# Reading a Binder Interface on Protoporphyrinogen Oxidase

A phenylalanine on a target helix is the landmark of this site: a large aromatic ring next to alanine, methionine and valine, with charged residues close by. The target is protoporphyrinogen oxidase, a heme-biosynthesis enzyme, here from the Terrabacteria group. The binder is a 70-residue minibinder of four helices and a short C-terminal tail. Every structure and every binding effect described here is computed, not measured.

Target sequence: MTVLVAYASKHGSTQGITERIAEQLRQMGKQAEARPVEDVTDPGSYEAFVIGSAVYYGSWLKEATEWVHRHQAILSSHPVWLFSVGPLGAEVKDAEPQPKEMAEFEQVLRPRDQRIFFGALDHKSLSFAERMVVKAVRAPEGDFRDWQAIEAWAANIAQDL

Starting binder sequence: SEAEAINALIDEIADKFGPEMDEFVRELRKLVLAMLSMSEEEQERAIDKFHEKFKDAPYLFAKVIALFYN

A model of the two together, with the target as the first chain:
Amino acid sequence: MTVLVAYASKHGSTQGITERIAEQLRQMGKQAEARPVEDVTDPGSYEAFVIGSAVYYGSWLKEATEWVHRHQAILSSHPVWLFSVGPLGAEVKDAEPQPKEMAEFEQVLRPRDQRIFFGALDHKSLSFAERMVVKAVRAPEGDFRDWQAIEAWAANIAQDL
Amino acid sequence: SEAEAINALIDEIADKFGPEMDEFVRELRKLVLAMLSMSEEEQERAIDKFHEKFKDAPYLFAKVIALFYN
């Protein structure tokens, strides 16, 4: 039986977290796959789901929200965990505490747990225009992901399966 | 062009954040477009002035910064 760790990523931080969650689940003996949501057209063969999205303008990415809605019947009948990846560096950690979708998802999916994780800013992942804006607002470059918290959360998921 | 890419991104920011951000976004657009023709030293001085203008509203910076860590 396979755990799907499905993601939608804007600048790469969410993809990295997804891959680390899948790696931790595999180290704990689970068959886990990290896949972008657009590559999963039939999730019906998976036993459990960990679903994450970048947060952009206070919302999950459209492809993640559409994917959840498309597969709602399957997801609501299986164990689900949710995570959101936002720009919660030291200066911005309370600006948008929860994405807009979470109230609906809690009612519809009844996830076993949900988390919000910090992201990372790497200039190599930005377009030219984005780099100029980042420079103008003085966004600090760095990896603010709490890998110990991410791995502990994945370990808790594995124990609950 | 570079200017076209900048305007497209700033247009998106303006549309998504609404009128509270209007003055900030307007000044951000002017700054970033001007930076295209500036030396590094000139850019830093222009950025300093932009930050000074909005120093009492750090949440405006936080909203834009939030777009890039995901």

The landmark is the target's Phe128. Each variant below is compared with the incumbent, the best design so far. A variant predicted to be better becomes the new incumbent; otherwise its edits are dropped. Try guessing each answer before reading on.

## The tyrosine loop and the Phe128 helix

What happens with Glu2→Arg/Glu12→Ile? Both binder residues sit on helix 1. Glu2 lies against the target's Phe128, while Glu12 hydrogen-bonds to Tyr56 and rests on Tyr57.

Prediction: this variant is predicted to be deleterious. Arg2 stays against Phe128, but Ile12 keeps no lasting contact with the target. In the tail, binder Tyr69 also loses Ala139 and Pro140. One likely factor is that isoleucine's side chain cannot hydrogen-bond to a tyrosine, though the two edits are not separated.

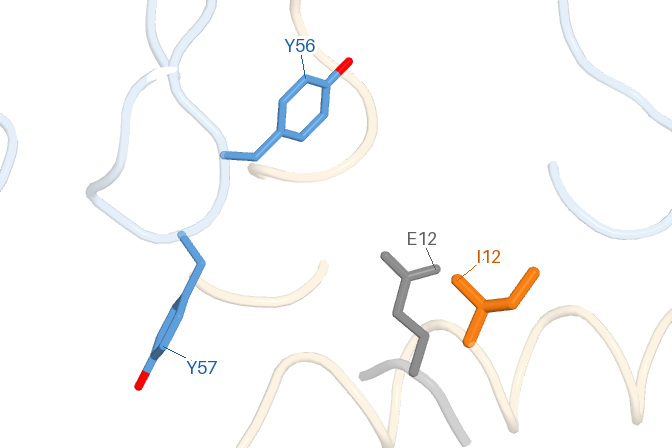
Close-up of Glu12→Ile near target Tyr56 and Tyr57, with the old side chain gray, the new one orange and target residues blue. Throughout, dashed lines are the polar contacts of just the one model drawn; the description keeps to bonds found in a majority of the models.

Does a polar, uncharged residue suit position 12? The next variant is Glu12→Asn/Ile47→Val. Glu12 has the tyrosine contacts just described, and Ile47, on helix 3, rests against the target's Lys135, Ala136 and Arg138.

Prediction: again the change is predicted to be deleterious. Asn12 makes no steady contact, Val47 gives up Lys135, and tail residue Asn70 loses its side-chain bond to His11. Asparagine is shorter than glutamate, which may leave it out of reach of the tyrosines; the smaller Val47 could also contribute.

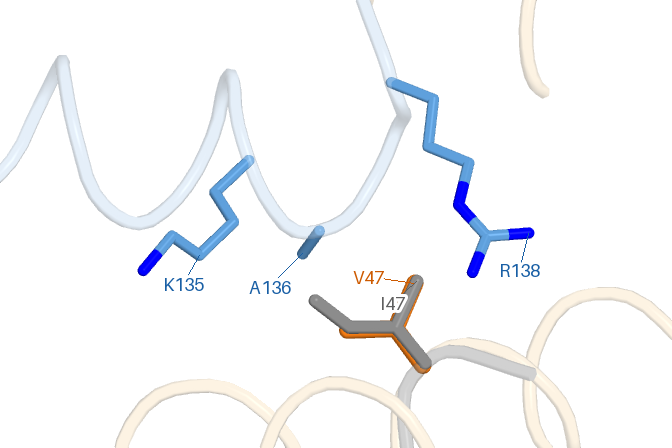
Close-up of Ile47→Val near target Lys135, Ala136 and Arg138.

How much bulk do two nonpolar positions need? Leu36→Val/Phe68→Leu trims both. Leu36, on helix 2, touches Phe128; Phe68, in the tail, covers Glu130, Val133 and Val134.

Prediction: the pair is predicted to be deleterious. Val36 still meets Phe128, but Leu68 holds only Val134. Less nonpolar surface is a reasonable inference, with the share of each edit unknown.

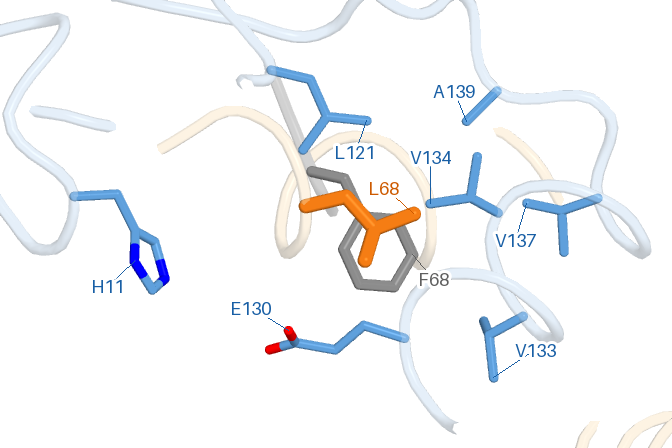
Close-up of Phe68→Leu, with target Glu130, Val133 and Val134 among the residues drawn.

## The tail and its surrounding loops

Can small residues at the edge of the contact be replaced by charged ones? The variant is Ala5→Glu/Ala66→Glu. Ala5, on helix 1, only grazes the target's Ala129, and Ala66, on helix 4, only grazes Pro87.

Prediction: deleterious, by the model's estimate. Glu66 now lies against Pro87, and Glu5 brushes Phe128 and Ala129. Contact is not lost, so the contacts alone do not explain the result; placing charge beside nonpolar residues is one possible cost.

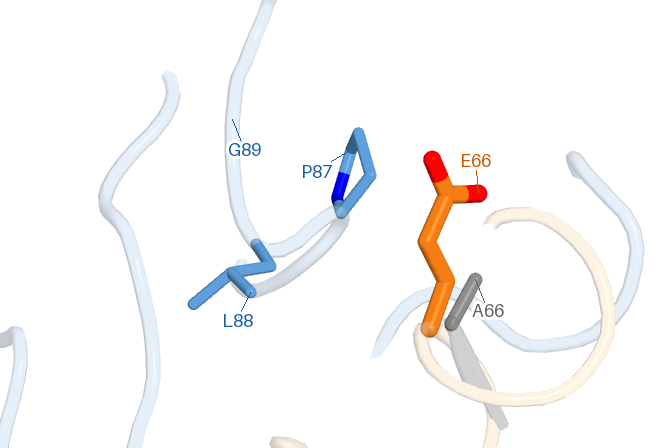
Close-up of Ala66→Glu near target Pro87, Leu88 and Gly89.

What if position 66 becomes nonpolar and the last residue grows? Consider Ala66→Ile/Asn70→Gln. Ala66 grazes Pro87. Asn70 shares backbone hydrogen bonds with Lys10 and His11, rests on Lys10 and Ala54, and uses its side chain to bond His11 and the backbone of Val55.

Prediction: this too is predicted to be deleterious. Ile66 gains Pro87, but Gln70 merely skims the surrounding loops, its hydrogen bonds gone. Glutamine carries the same polar group on a longer side chain, so a poorer fit is plausible.

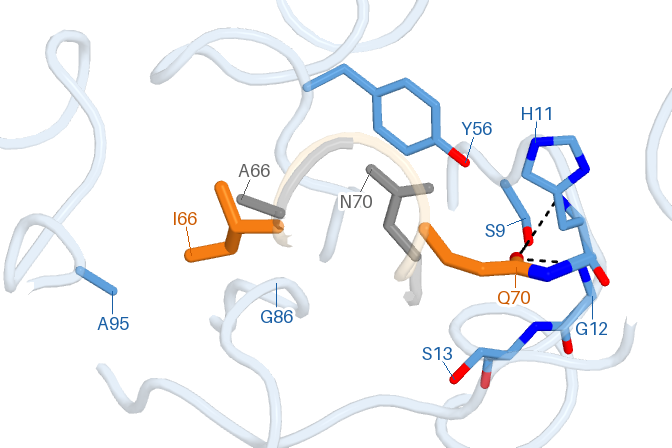
Close-up of Asn70→Gln and Ala66→Ile, with target Ser9, His11, Ser13 and Tyr56 among the residues drawn.

Next comes Ile10→Phe/Ile65→Asn. Does it help to enlarge one nonpolar residue and make another polar? Ile10, on helix 1, grazes the target's Val133; Ile65, on helix 4, lies against Val137 and Ala139.

Prediction: the variant is predicted to be beneficial, and it becomes the incumbent. Phe10 settles against Val133, and Asn65 keeps Ala139 but not Val137. Binder Leu28 picks up Val137, while Leu9 lets go of Val133. The larger nonpolar surface of Phe10 may help; Asn65's own effect is unresolved.

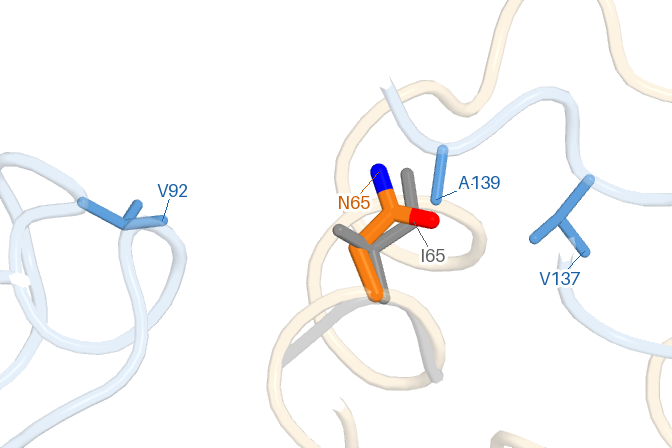
Close-up of Ile65→Asn near target Val92, Val137 and Ala139.

## Lys135 and the loops around Tyr69

Are Glu2 and Gln43 replaceable? The variant is Glu2→Pro/Gln43→His. Glu2 touches Phe128, and Gln43, on helix 3, hydrogen-bonds to the target's Lys135.

Prediction: neutral, so the incumbent stays. Pro2 remains against Phe128, and His43 keeps the bond to Lys135 while also resting on it. Preserved contacts fit an unchanged ranking.

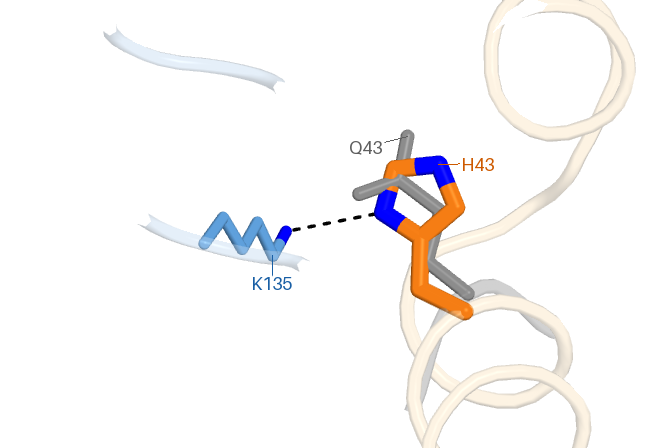
Close-up of Gln43→His near target Lys135.

Can the tail do without an aromatic ring? Leu67→Gly/Tyr69→Lys tests this. Leu67, on helix 4, sits on Tyr56 and Tyr57. Tyr69 contacts Gly119, Ala120, Leu121, Ala139, Pro140 and Phe144; its backbone bonds Ser13, and its side chain bonds the backbone of Pro140.

Prediction: strongly deleterious, a large predicted loss. Gly67 scarcely reaches the tyrosines, and Lys69 moves to Gly86, Pro87 and Leu88, keeping only Phe144 from its former set. Lysine offers a charge where the tyrosine had a ring, though Gly67's missing side chain may matter as well.

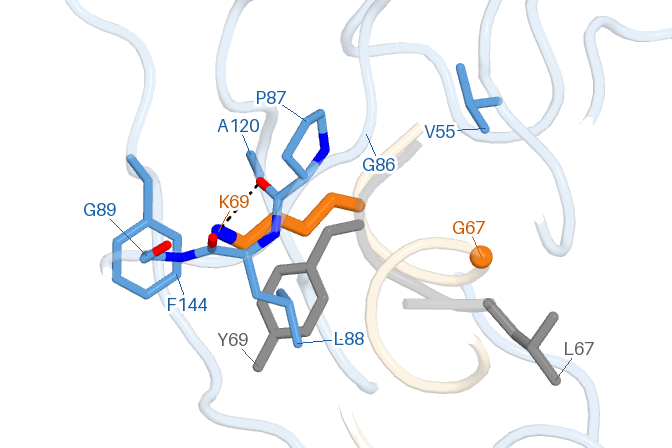
Close-up of Tyr69→Lys and Leu67→Gly, with target Pro87, Leu88, Ala120 and Phe144 among the residues drawn.

Would other nitrogen-bearing side chains serve the tail? Try Phe68→Arg/Tyr69→His. Phe68 covers Glu130, Val133 and Val134, and Tyr69 has the contacts listed above.

Prediction: the model again calls for a large loss, strongly deleterious. His69 holds nothing steadily, and Arg68 only skims its neighbors. Glu12 loses its bond to Tyr56, and Asn70 loses part of its hold on Lys10 and His11. Swapping a nonpolar ring for a charged chain beside two valines is a likely cost, but the edits cannot be ranked against each other.

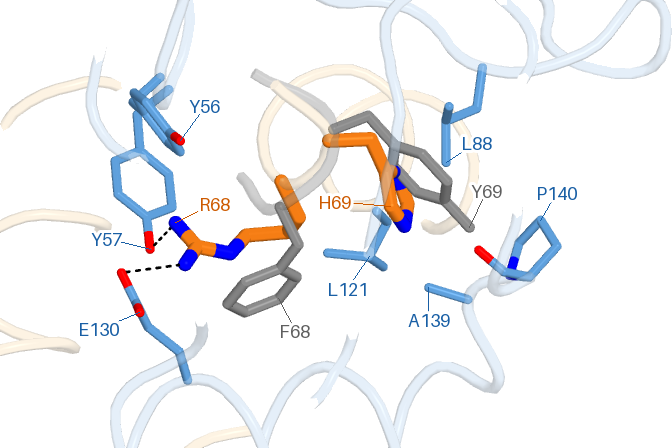
Close-up of Tyr69→His and Phe68→Arg, with target Tyr56, Leu121, Glu130 and Pro140 among the residues drawn.

What does more nonpolar bulk do near Lys135? The variant is Val32→Leu/Gln43→Phe. Val32, on helix 2, lies on Met132 and Val133; Gln43 hydrogen-bonds to Lys135.

Prediction: this variant is predicted to be deleterious. Leu32 keeps both neighbors, and Phe43 rests on Lys135 without the bond. Nearby, binder Glu40 loses its salt bridge with Lys135, and Met35 loses contact with the same lysine. Losing that attraction between opposite charges may be part of the cost.

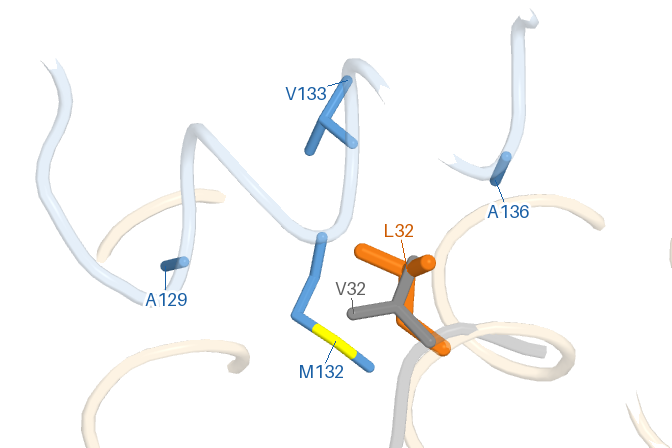
Close-up of Val32→Leu near target Ala129, Met132, Val133 and Ala136.

## The helix face from Phe128 to Arg138

What about Ile13→Met/Ala66→Ser? In the incumbent, Ile13, on helix 1, grazes Tyr57, and Ala66 now rests against Pro87.

Prediction: beneficial, and this variant becomes the incumbent. Met13 reaches Val133, Ser66 leaves Pro87 and grazes Val55, and Glu12 adds contact with Tyr56. Methionine's longer nonpolar chain may explain the new contact, while the serine's contribution stays open.

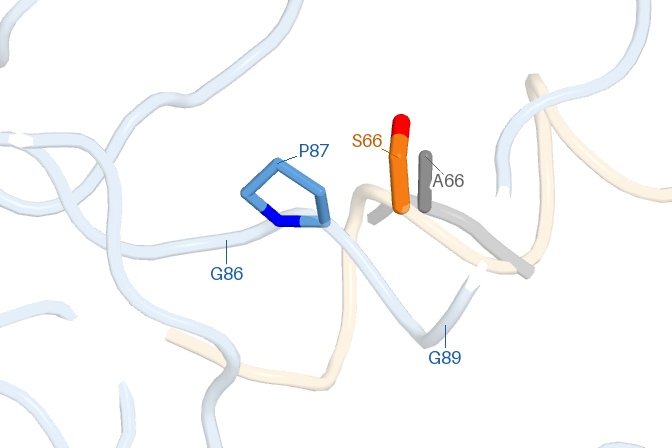
Close-up of Ala66→Ser near target Gly86, Pro87 and Gly89.

Do ring changes matter on helices 2 and 4? In Leu36→Phe/Phe61→Tyr, Leu36 starts against Phe128 and Phe61 against Val137.

Prediction: neutral. Phe36 and Tyr61 keep those same partners, which is consistent with little change.

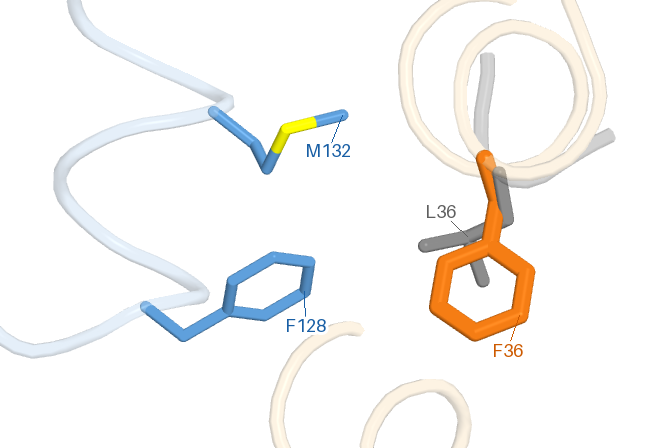
Close-up of Leu36→Phe near target Phe128 and Met132.

Can a charge be reversed beside Arg138? The variant is Asp48→Lys/Tyr59→Glu. Asp48, on helix 3, forms a salt bridge with the target's Arg138; Tyr59, on helix 4, has no steady target contact.

Prediction: the swap is predicted to be neutral. Lys48 only grazes Arg138, and Glu59 is as detached as the tyrosine was. Binder Glu44 still pairs with Arg138, which might cushion the loss.

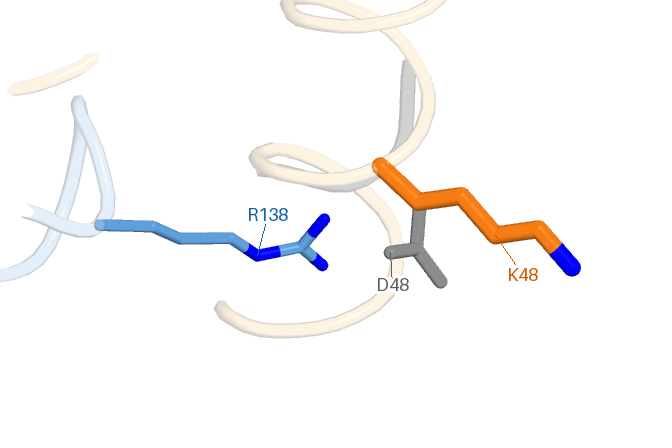
Close-up of Asp48→Lys near target Arg138.

Is methionine acceptable at two more places? Ile6→Met/His51→Met asks. Ile6, on helix 1, touches Ala129. His51, on helix 3, bonds the backbone of Ala136 and rests on Val137 and Arg138.

Prediction: neutral once more. Met6 spreads over Phe128, Ala129 and Met132, while Met51 only skims its old partners. The gain at one position may offset the loss at the other.

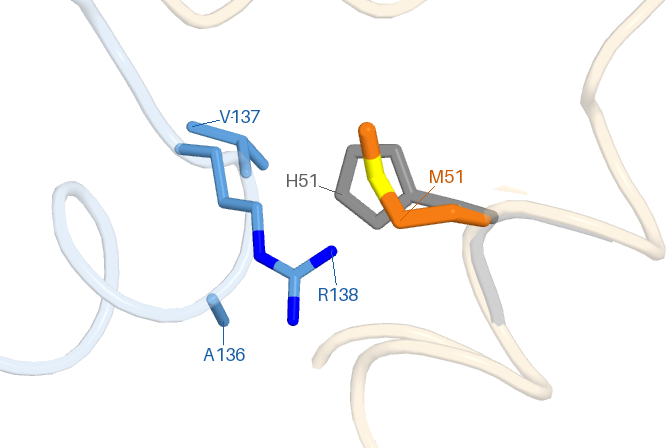
Close-up of His51→Met near target Ala136, Val137 and Arg138.

## The tail ring and the first helix

How much does a hydroxyl matter? Phe17→Tyr/Tyr69→Phe adds one and removes another. Phe17, in a loop, lies on Tyr57. In the incumbent, Tyr69 contacts Leu88, Gly119, Ala120, Leu121, Ala139 and Phe144, and bonds Ser13 and Pro140 as before.

Prediction: deleterious, though not among the large losses. Tyr17 stays on Tyr57. Phe69 keeps the backbone bond to Ser13 and most of its neighbors, but loses Ala139 and the side-chain bond to Pro140's backbone. Without a hydroxyl, phenylalanine cannot make that bond, a likely contributor.

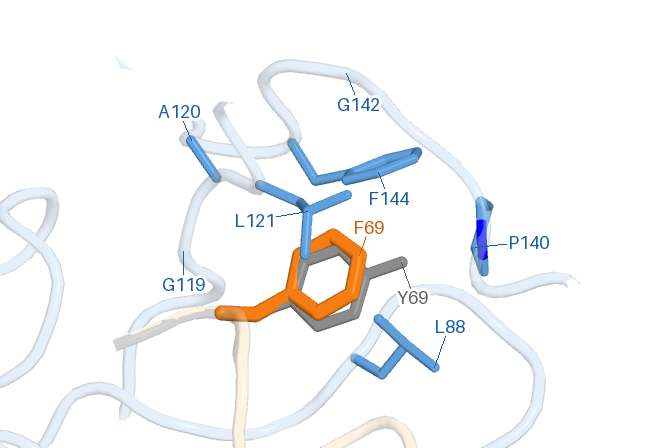
Close-up of Tyr69→Phe, with target Leu88, Leu121, Pro140 and Phe144 among the residues drawn.

Does position 43 need a polar side chain? Look at Glu2→Asp/Gln43→Val, where Glu2 touches Phe128 and Gln43 bonds Lys135.

Prediction: neutral. Asp2 stays on Phe128, and Val43 just grazes Lys135. The model appears to tolerate losing this one hydrogen bond.

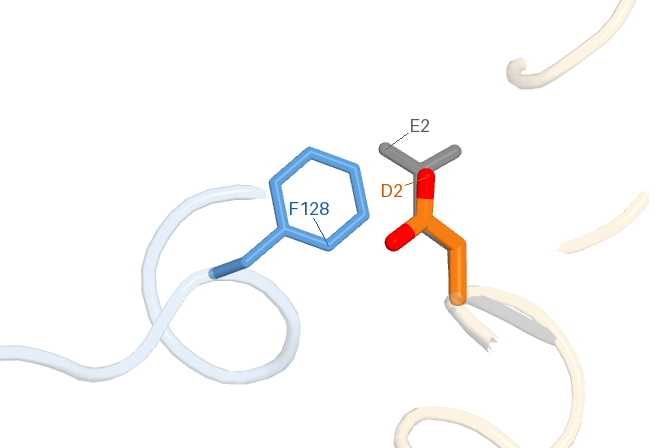
Close-up of Glu2→Asp near target Phe128.

Can a branched nonpolar residue replace the tail's ring? In Val64→Leu/Tyr69→Leu, Val64, on helix 4, lies on Val137, and Tyr69 has the incumbent contacts given above.

Prediction: strongly deleterious. Leu64 keeps Val137, but Leu69 holds only Pro87 and Leu88, and Glu12 loses its bonds to Tyr56 and Tyr57. Leucine has neither ring nor hydroxyl, a plausible source of much of the loss.

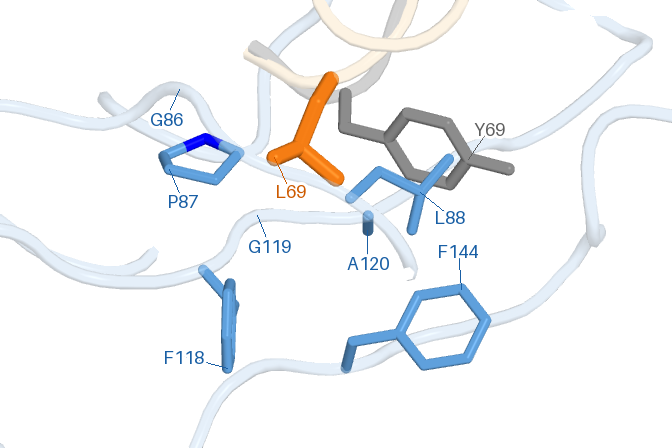
Close-up of Tyr69→Leu, with target Pro87, Leu88, Ala120 and Phe144 among the residues drawn.

How does leucine compare with methionine at position 13? The variant is Met13→Leu/Pro58→Leu. Met13 rests on Val133; Pro58, at helix 4, has no steady target contact.

Prediction: a large loss, strongly deleterious. Leu13 turns to Tyr57 and Leu58 finds Val137, but Glu12 loses both tyrosine bonds and Val64 loses Val137. New contacts appear elsewhere too, so the contacts do not fully explain the size of the drop.

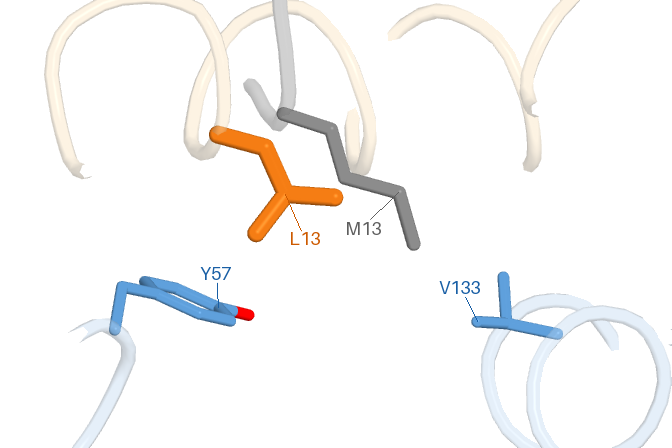
Close-up of Met13→Leu near target Tyr57 and Val133.

## The design that remains

The overall best is the starting design with Ile10→Phe/Ile65→Asn and Ile13→Met/Ala66→Ser. Together these edits are predicted to be strongly beneficial relative to the start, and the modelled interface is a confident one.

Final binder sequence: SEAEAINALFDEMADKFGPEMDEFVRELRKLVLAMLSMSEEEQERAIDKFHEKFKDAPYLFAKVNSLFYN

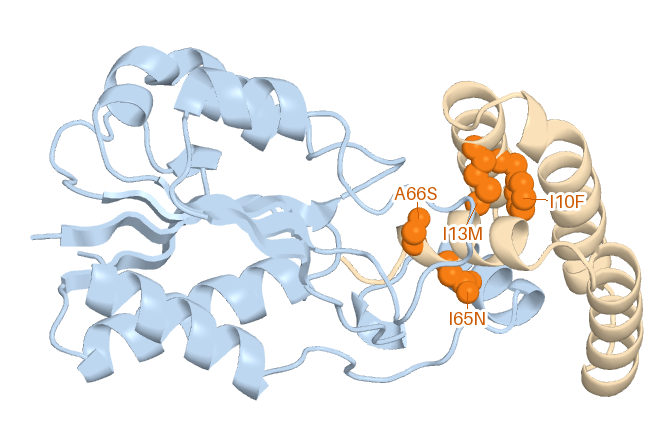
The whole final complex, with the target pale blue, the binder pale orange and the side chains that differ from the start shown as orange spheres.

## What this target wants from a binder

The predictions favor a tyrosine at binder position 69, where ring and hydroxyl meet the loops around Ala120 and Pro140. Lysine, histidine and leucine there all accompany large losses, and phenylalanine a smaller one. Next to it, they favor phenylalanine at 68 against Val133 and Val134, and asparagine at 70 among the loop hydrogen bonds. All these edits came in pairs, so each lesson is probable rather than isolated.

On helix 1, glutamate at 12 suits Tyr56 and Tyr57; isoleucine and asparagine both appear in losing pairs. Phenylalanine at 10 and methionine at 13 suit the nonpolar surface at Val133, though each arrived with a partner edit. At 36, leucine or phenylalanine seems to serve Phe128, with valine doubtful.

Some positions look forgiving: 2 accepts proline or aspartate, and 43 accepts histidine or valine, though phenylalanine there belongs to a losing pair. At 66, serine sits in a winning pair, while glutamate and isoleucine sit in losing ones. What the predictions advise against is disturbing the tail, trimming nonpolar bulk over the Phe128 helix, or removing the glutamate that faces the tyrosines.